# Designing a nanobody against a Vibrio DUF2492 protein

The target is a DUF2492 family protein from an unclassified Vibrio.

Target sequence: MAQQIHGHTVLDILSENSLTREELKSYLTEKYGKDVLFHTCQSEGLDFDTLFDFFISKQKVSCVAGKFSSCAANKCAH

Starting nanobody, numbered sequentially along the chain: QVQLQESGGGLVQAGGSLRLSCAASGSISSNDAMGWYRQAPGKQREFVAISDGVNGYYAGSVKGRFTISRDNAKNTVYLQMNSLEPEDTAVYYCNVIVGPGRYWGQGTQVTVSA

In silico complex, binder last:
Amino acid sequence: MAQQIHGHTVLDILSENSLTREELKSYLTEKYGKDVLFHTCQSEGLDFDTLFDFFISKQKVSCVAGKFSSCAANKCAH
Amino acid sequence: QVQLQESGGGLVQAGGSLRLSCAASGSISSNDAMGWYRQAPGKQREFVAISDGVNGYYAGSVKGRFTISRDNAKNTVYLQMNSLEPEDTAVYYCNVIVGPGRYWGQGTQVTVSA
Repeated sequence: MAQQIHGHTVLDILSENSLTREELKSYLTEKYGKDVLFHTCQSEGLDFDTLFDFFISKQKVSCVAGKFSSCAANKCAH
Repeated sequence: QVQLQESGGGLVQAGGSLRLSCAASGSISSNDAMGWYRQAPGKQREFVAISDGVNGYYAGSVKGRFTISRDNAKNTVYLQMNSLEPEDTAVYYCNVIVGPGRYWGQGTQVTVSA
């Protein structure tokens, strides 16, 4: 059963943990199912890779030695 | 509209190298992230690398062997693939992130023989 998870949930995970892209994808897949989809304030139906590439493109995440984390200043207000 | 044209694929022996190119045309900015995915027969498409125009980011299976680079003046991204293994055999797809959307190329075949 596919769920749509808000992208903020992913950023929250990364605000508290530093994970590789593969670790994060695996965690989300195990927790929410293989076919999990994501949404943002402006987009629906994103797969993990599309969501994460969007985060990279918009500088919502930072990376040190292959481990990603998020900056609280990059989260949507409210 | 954005169009992507991949080139540089081919047949190479294990341990060899290839350099893939992808030229983007249309409504694209030098700030739009560009990257590479690959799909082997019978498998799901998987992430390989992405460049945000400043830094490159890699899947763990290719880190240290592949290098992504970008020529912003030409809106062209490159993937230098070294130390190729048979497991790298796949169709390699270029992509670009424009706003919330993503555009794909038609793919270029890379075949690595033992």

All structures and binding effects here are computed predictions, so experiments could tell a different story.

## CDR1, CDR2 and the surface around target Ile56

What does Asp52Ile+Ala59Leu do in the nanobody's CDR2? The mutant underperforms the starting design by a wide margin in silico. Asp52 only grazes target Ile56, as Ala59 does target Glu22, yet with hydrophobic replacements the nanobody has no reliable placement. Such faint contacts don't explain the loss.

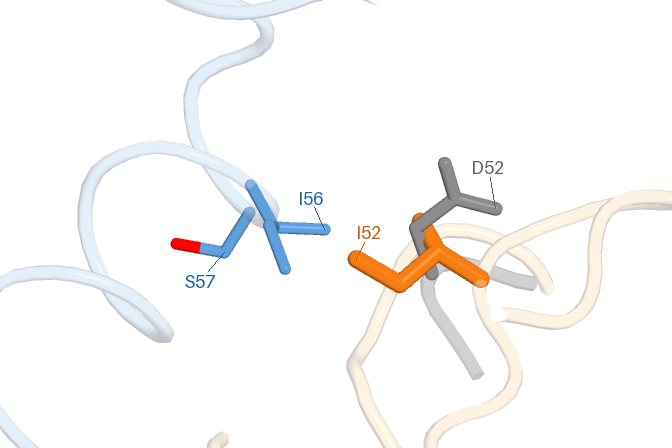
Asp52Ile near target Ile56 and Ser57, with the old side chain in gray, the new one in orange and target residues in blue. The close-ups each come from a single predicted structure, whose polar contacts are dashed; the discussion ignores those that don't recur across predictions.

Does Asn31Ser in CDR1 make a difference? It performs about level with the start in silico. Both polar side chains merely brush target Ser57, so there is probably little to gain or lose, and Asn31 stays.

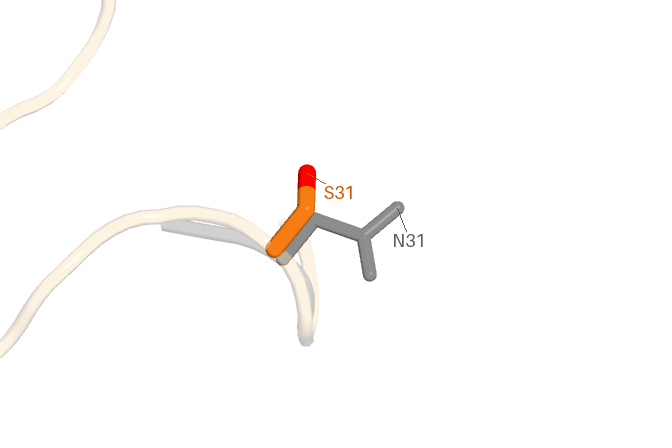
Asn31Ser, with no target residue close enough to draw.

How about Tyr57Val in CDR2? This mutant underperforms the start in silico. Tyr57 rests against a hydrophobic patch formed by target Ile56, Cys63 and Phe68, and with valine no convincing complex is predicted. Valine is hydrophobic too, but it probably lacks the reach and broad face of the aromatic ring.

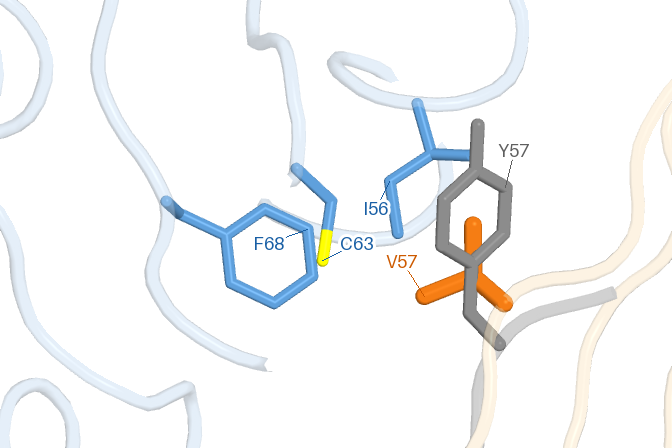
Tyr57Val beside target Ile56, Cys63 and Phe68.

What comes of Asn31Leu+Asp52Ser+Ile97Tyr, which spans all three CDRs? In silico, it underperforms the start. Leu31 loses the faint contact with target Ser57, while Ser52 lies against target Ile56 and hydrogen-bonds to its backbone. Tyr97 trades isoleucine's contacts with target Asp53 and Ser57 for Thr50 and Phe54. No single substitution can be blamed, but a new hydrogen bond evidently doesn't guarantee a better design.

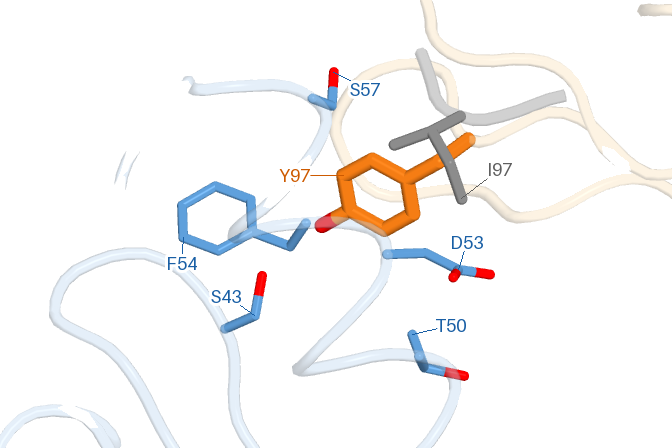
Ile97Tyr among target Ser43, Thr50, Asp53, Phe54 and Ser57.

And Asp52Tyr+Tyr57Phe+Asn95Leu? It heavily underperforms the start in silico, with no dependable binding arrangement. Originally, Asp52 and Asn95 just skim target Ile56 and Asp53, respectively, while Tyr57 covers the hydrophobic patch. Phenylalanine keeps that ring, but the loss of its hydroxyl can't be separated from added bulk at 52 or lost polarity at 95.

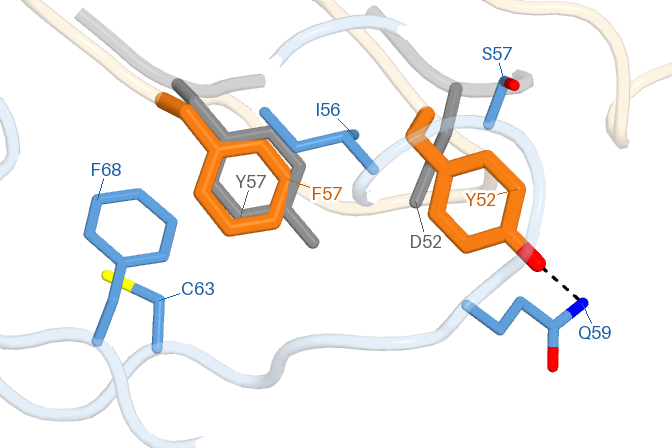
Tyr57Phe and Asp52Tyr near target Ile56, Ser57, Gln59, Cys63 and Phe68.

## CDR3 and the target from Ser43 to Phe54

How does Asn31Asp+Ile97Leu+Gly101Thr fare? It outperforms the start in silico and becomes the best design so far, carrying all three substitutions forward. Leu97 keeps isoleucine's contact with target Asp53 but exchanges target Ser57 for Phe54, a more natural partner for a hydrophobic side chain. Asp31 still only brushes target Ser57, and position 101 makes no lasting contact before or after. Leucine is a plausible contributor, though its effect isn't isolated.

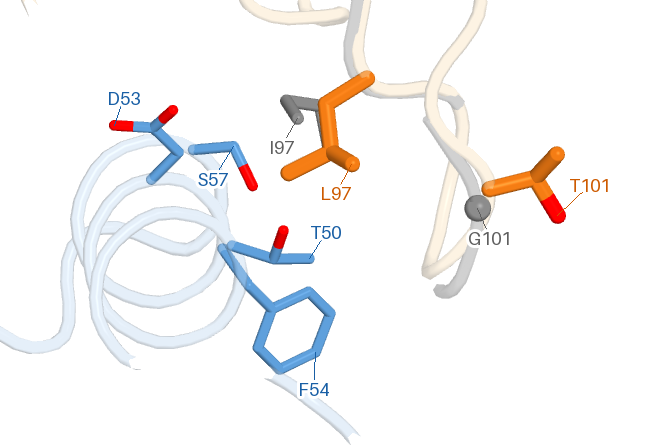
Ile97Leu and Gly101Thr with target Thr50, Asp53, Phe54 and Ser57.

What happens with Leu97Ile+Gly99Thr+Arg102Asn? The mutant falls far below the best design so far in silico and can't be placed reliably. Arg102 forms a salt bridge with target Asp53 and hydrogen-bonds to target Thr50 and the backbone of Asp49, a network that short, neutral asparagine is unlikely to maintain. Replacing Leu97 and Gly99, which respectively press against and graze target Phe54, may also matter.

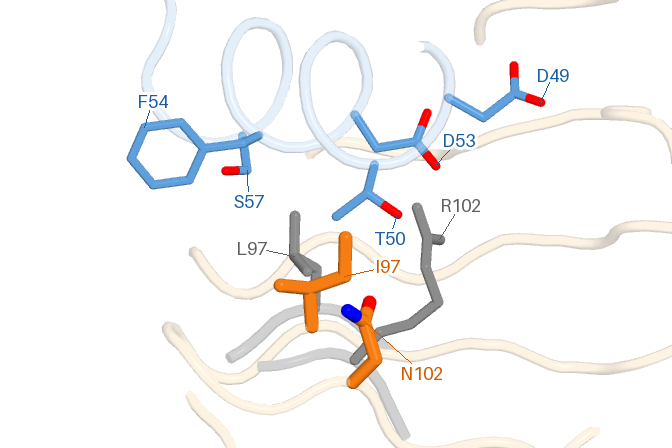
Leu97Ile and Arg102Asn laid onto the earlier design's pose, near target Asp49, Thr50, Asp53 and Phe54.

What about Pro100Thr alone? It outperforms the best design so far in silico and is kept. Proline simply leans on target Ser43. Threonine preserves that contact, adds a hydrogen bond to the same serine, and nestles against target Leu46 and Phe54. With both a hydroxyl and a methyl group, it seems well matched to this partly polar, partly hydrophobic spot.

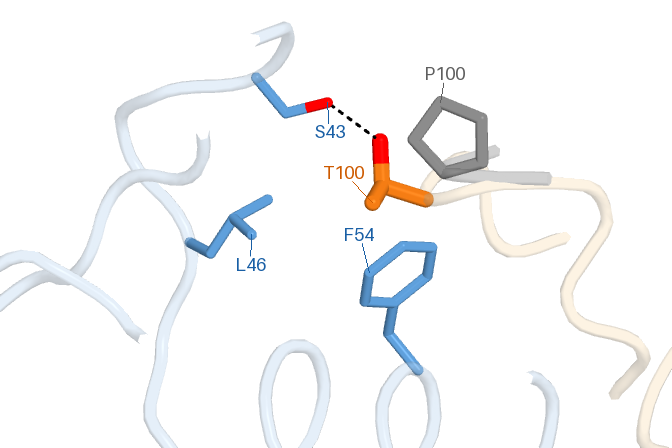
Pro100Thr beside target Ser43, Leu46 and Phe54.

How does the design respond to Arg102Ser? It underperforms severely in silico, and no trustworthy complex emerges. Serine has no charge to pair with target Asp53 and is probably too short to reproduce arginine's hydrogen bonds to target Asp49 and Thr50. Because nothing else changes, this mutant directly supports the importance of Arg102 to predicted binding.

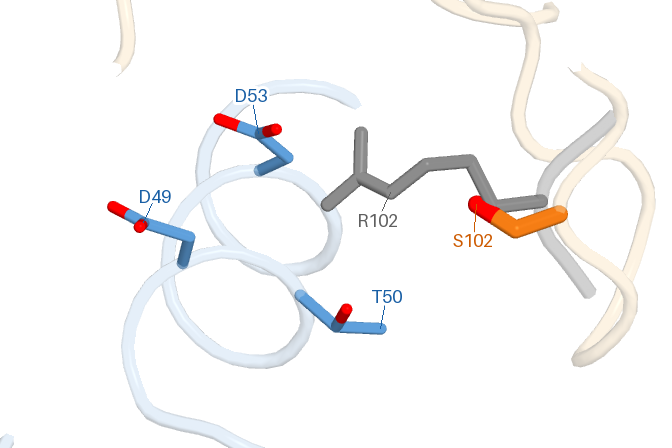
Arg102Ser laid onto the earlier design's pose, with target Asp49, Thr50 and Asp53.

## CDR1 and CDR2 along the target's Asp53 helix

Where does Ala33Gln+Ile50Arg+Tyr57Leu land? Far behind the best design so far in silico, and without a dependable placement. The substitutions replace Ala33 against target Ser57, Ile50 against target Asp53 and Ile56, and the ring on the hydrophobic patch. Arginine could in principle pair with target Asp53, but long polar side chains may crowd this surface, and losing the ring could add to the cost.

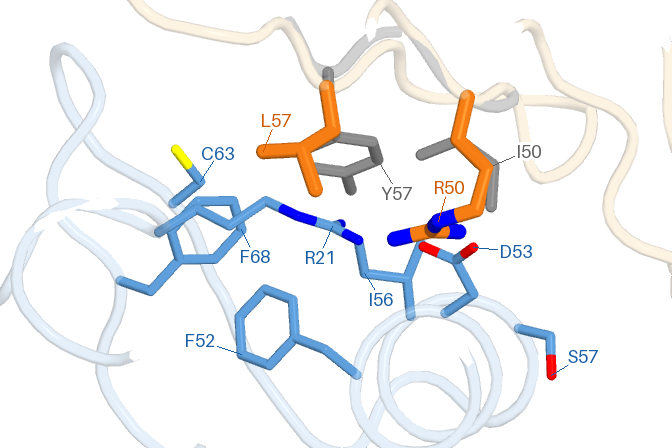
Tyr57Leu and Ile50Arg laid onto the earlier design's pose, near target Arg21, Asp53, Ile56, Cys63 and Phe68.

Does Val54Gly in CDR2 change anything? Performance in silico is essentially unchanged, and the substitution isn't adopted here. Neither residue holds a steady contact with the target, which probably explains the indifference.

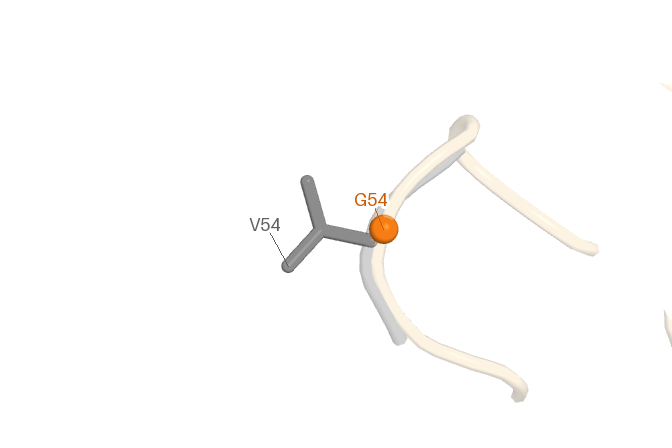
Val54Gly, with no target residue near enough to show.

What is the effect of Asp31Lys+Ala33Ser+Asp52Gly? The combination underperforms the best design so far in silico. Lys31 gives up the light touch on target Ser57, and Ser33 only skims target Asp53 and Ser57, where alanine sits snugly against the latter. Gly52, like aspartate, grazes target Ile56. Looser CDR1 contact, the charge reversal or extra backbone flexibility could each be responsible.

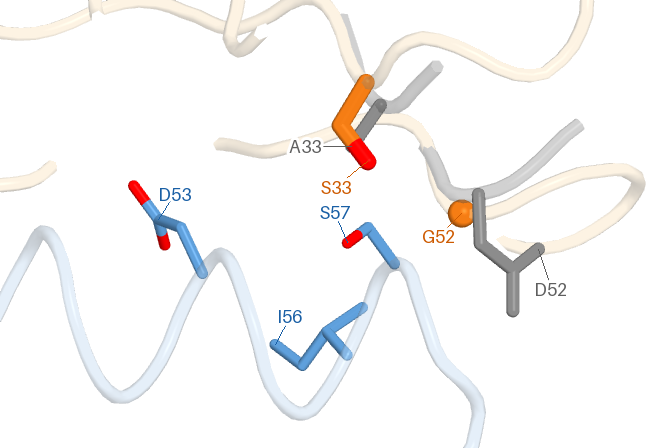
Ala33Ser and Asp52Gly near target Asp53, Ile56 and Ser57.

## Nanobody position 100 and the target's Ser43 loop

How does Thr100Asp compare? It underperforms the best design so far by a large margin in silico. Threonine's hydrogen bond to target Ser43 and its packing against Leu46 and Phe54 disappear. Aspartate makes only glancing contact with target Gln42 and Ser43, and the nanobody shifts position. A short, charged side chain seems a poor partner for the hydrophobic part of this site.

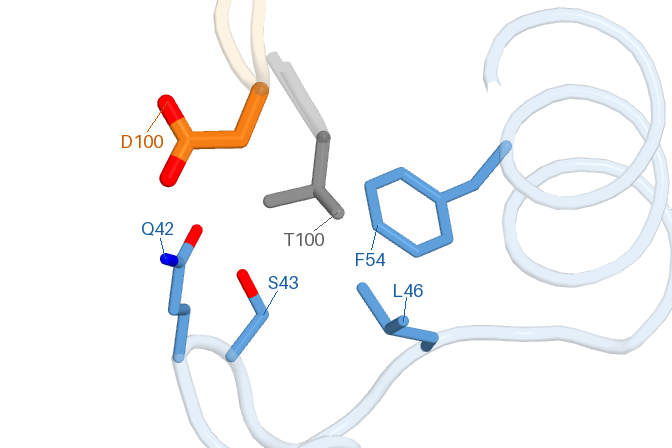
Thr100Asp with target Gln42, Ser43, Leu46 and Phe54.

And Ala33Leu+Thr100Glu? This pair underperforms the best design so far in silico. Glu100 hydrogen-bonds to target Thr40 and Ser43 and retains threonine's contact with Phe54, but loses Leu46. Leu33 extends alanine's contact with target Ser57 to Asp53 and Ile56, while nanobody Ile50 loses its hold on target Ile56. The new contacts may come at the expense of more useful ones.

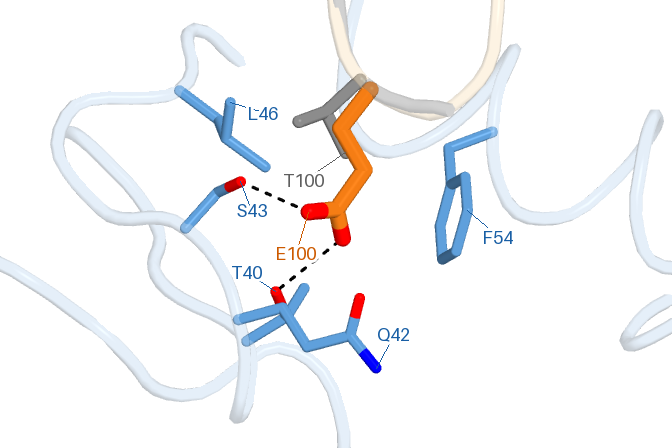
Thr100Glu among target Thr40, Gln42, Ser43, Leu46 and Phe54.

## The CDRs around target Asp53, Phe54 and Ile56

What does Ala33Asn+Ile50Glu do? In silico it greatly underperforms the best design so far, leaving no credible docking arrangement. Ala33 against target Ser57 and Ile50 against target Asp53 and Ile56 both give way to polar residues. Glutamate would put a negative charge beside target Asp53, so repulsion is plausible, although Asn33 may contribute.

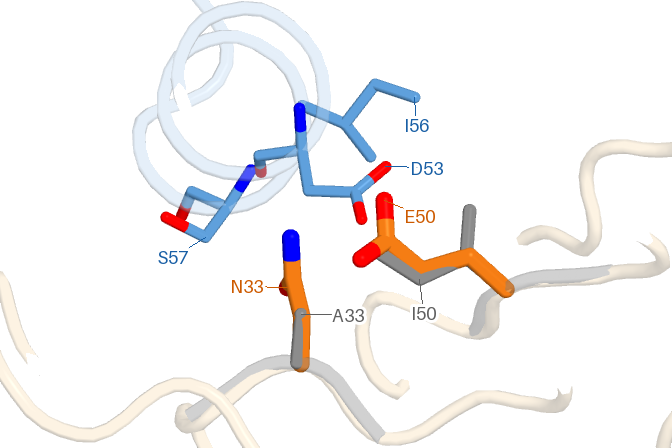
Ile50Glu and Ala33Asn laid onto the earlier design's pose, beside target Asp53, Ile56 and Ser57.

How does Asp52Ala+Val54Gly turn out? It outperforms the best design so far in silico, and both substitutions are carried forward. Since Val54Gly alone is about neutral, Asp52Ala probably drives the gain, perhaps with help from glycine. The contacts don't explain it: position 52 still grazes target Ile56, position 54 stays uninvolved, and nanobody Ala33 even loses its packing against target Ser57. Removing a charge near a hydrophobic residue may help.

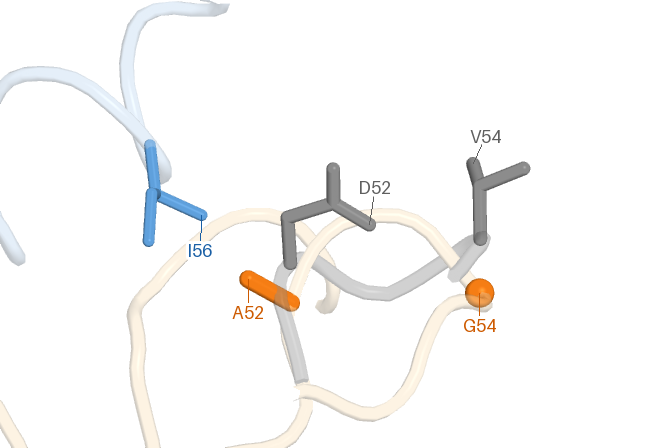
Asp52Ala and Val54Gly with target Ile56.

What if Leu97Ile+Thr100Pro restores two original CDR3 residues? The mutant underperforms the best design so far in silico. Ile97 keeps target Asp53 but swaps Phe54 for Thr50, while Pro100 loses threonine's hydrogen bond and only skims target Ser43, Leu46 and Thr50. Nanobody Arg102 gains packing against target Thr50, but that apparently can't offset both substituted positions letting go of target Phe54.

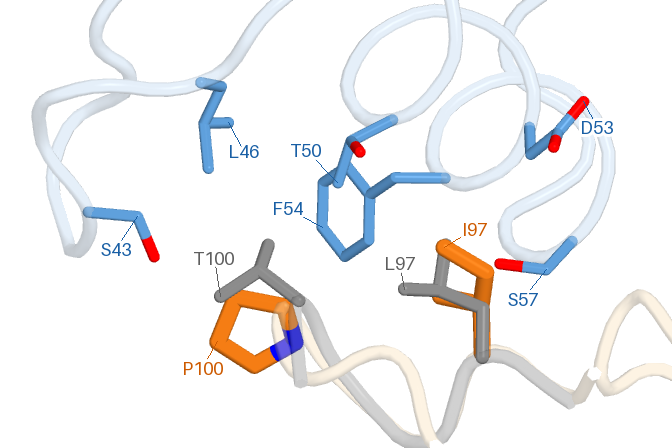
Thr100Pro and Leu97Ile near target Ser43, Leu46, Thr50, Asp53 and Phe54.

## The whole interface

The best design overall carries Asn31Asp+Asp52Ala+Val54Gly+Ile97Leu+Pro100Thr+Gly101Thr. It far outperforms the start in silico, and its interface is predicted with moderate confidence.

Final sequence: QVQLQESGGGLVQAGGSLRLSCAASGSISSDDAMGWYRQAPGKQREFVAISAGGNGYYAGSVKGRFTISRDNAKNTVYLQMNSLEPEDTAVYYCNVLVGTTRYWGQGTQVTVSA

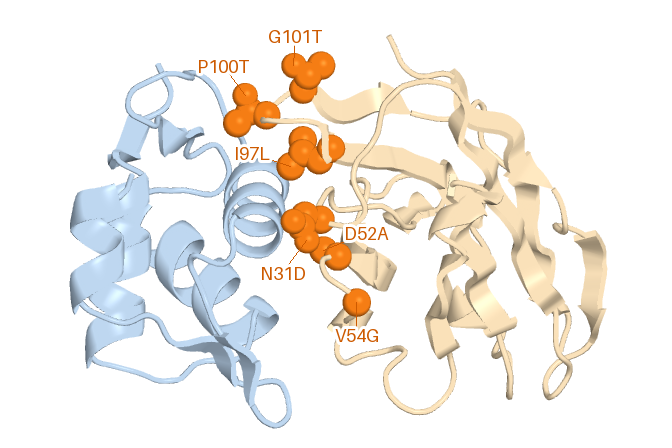
The final complex, with the target in pale blue, the nanobody in pale orange and side chains that differ from the start as orange spheres.

The predictions favor a nanobody with arginine at 102 to pair with target Asp53, tyrosine at 57 to cover target Ile56, Cys63 and Phe68, and threonine at 100 to hydrogen-bond to target Ser43 while touching Leu46 and Phe54. Single substitutions support each of these. Combined substitutions suggest, less firmly, leucine at 97 against target Phe54, hydrophobic isoleucine at 50 and small, nonpolar alanine at 52.

The framework also contributes modelled contacts, though no mutant tests them. Nanobody Tyr37 hydrogen-bonds to target Arg21 and Asp53, Phe47 rests on target Arg21, Arg45 forms a salt bridge with target Asp47, and the Gly60 backbone hydrogen-bonds to target Glu22.

The predictions disfavor a short, neutral residue at nanobody position 102, loss of the ring at 57, and aspartate or proline at 100. More tentatively, they argue against glutamate at 100, charge at 50, bulk at 52 and enlarging Ala33.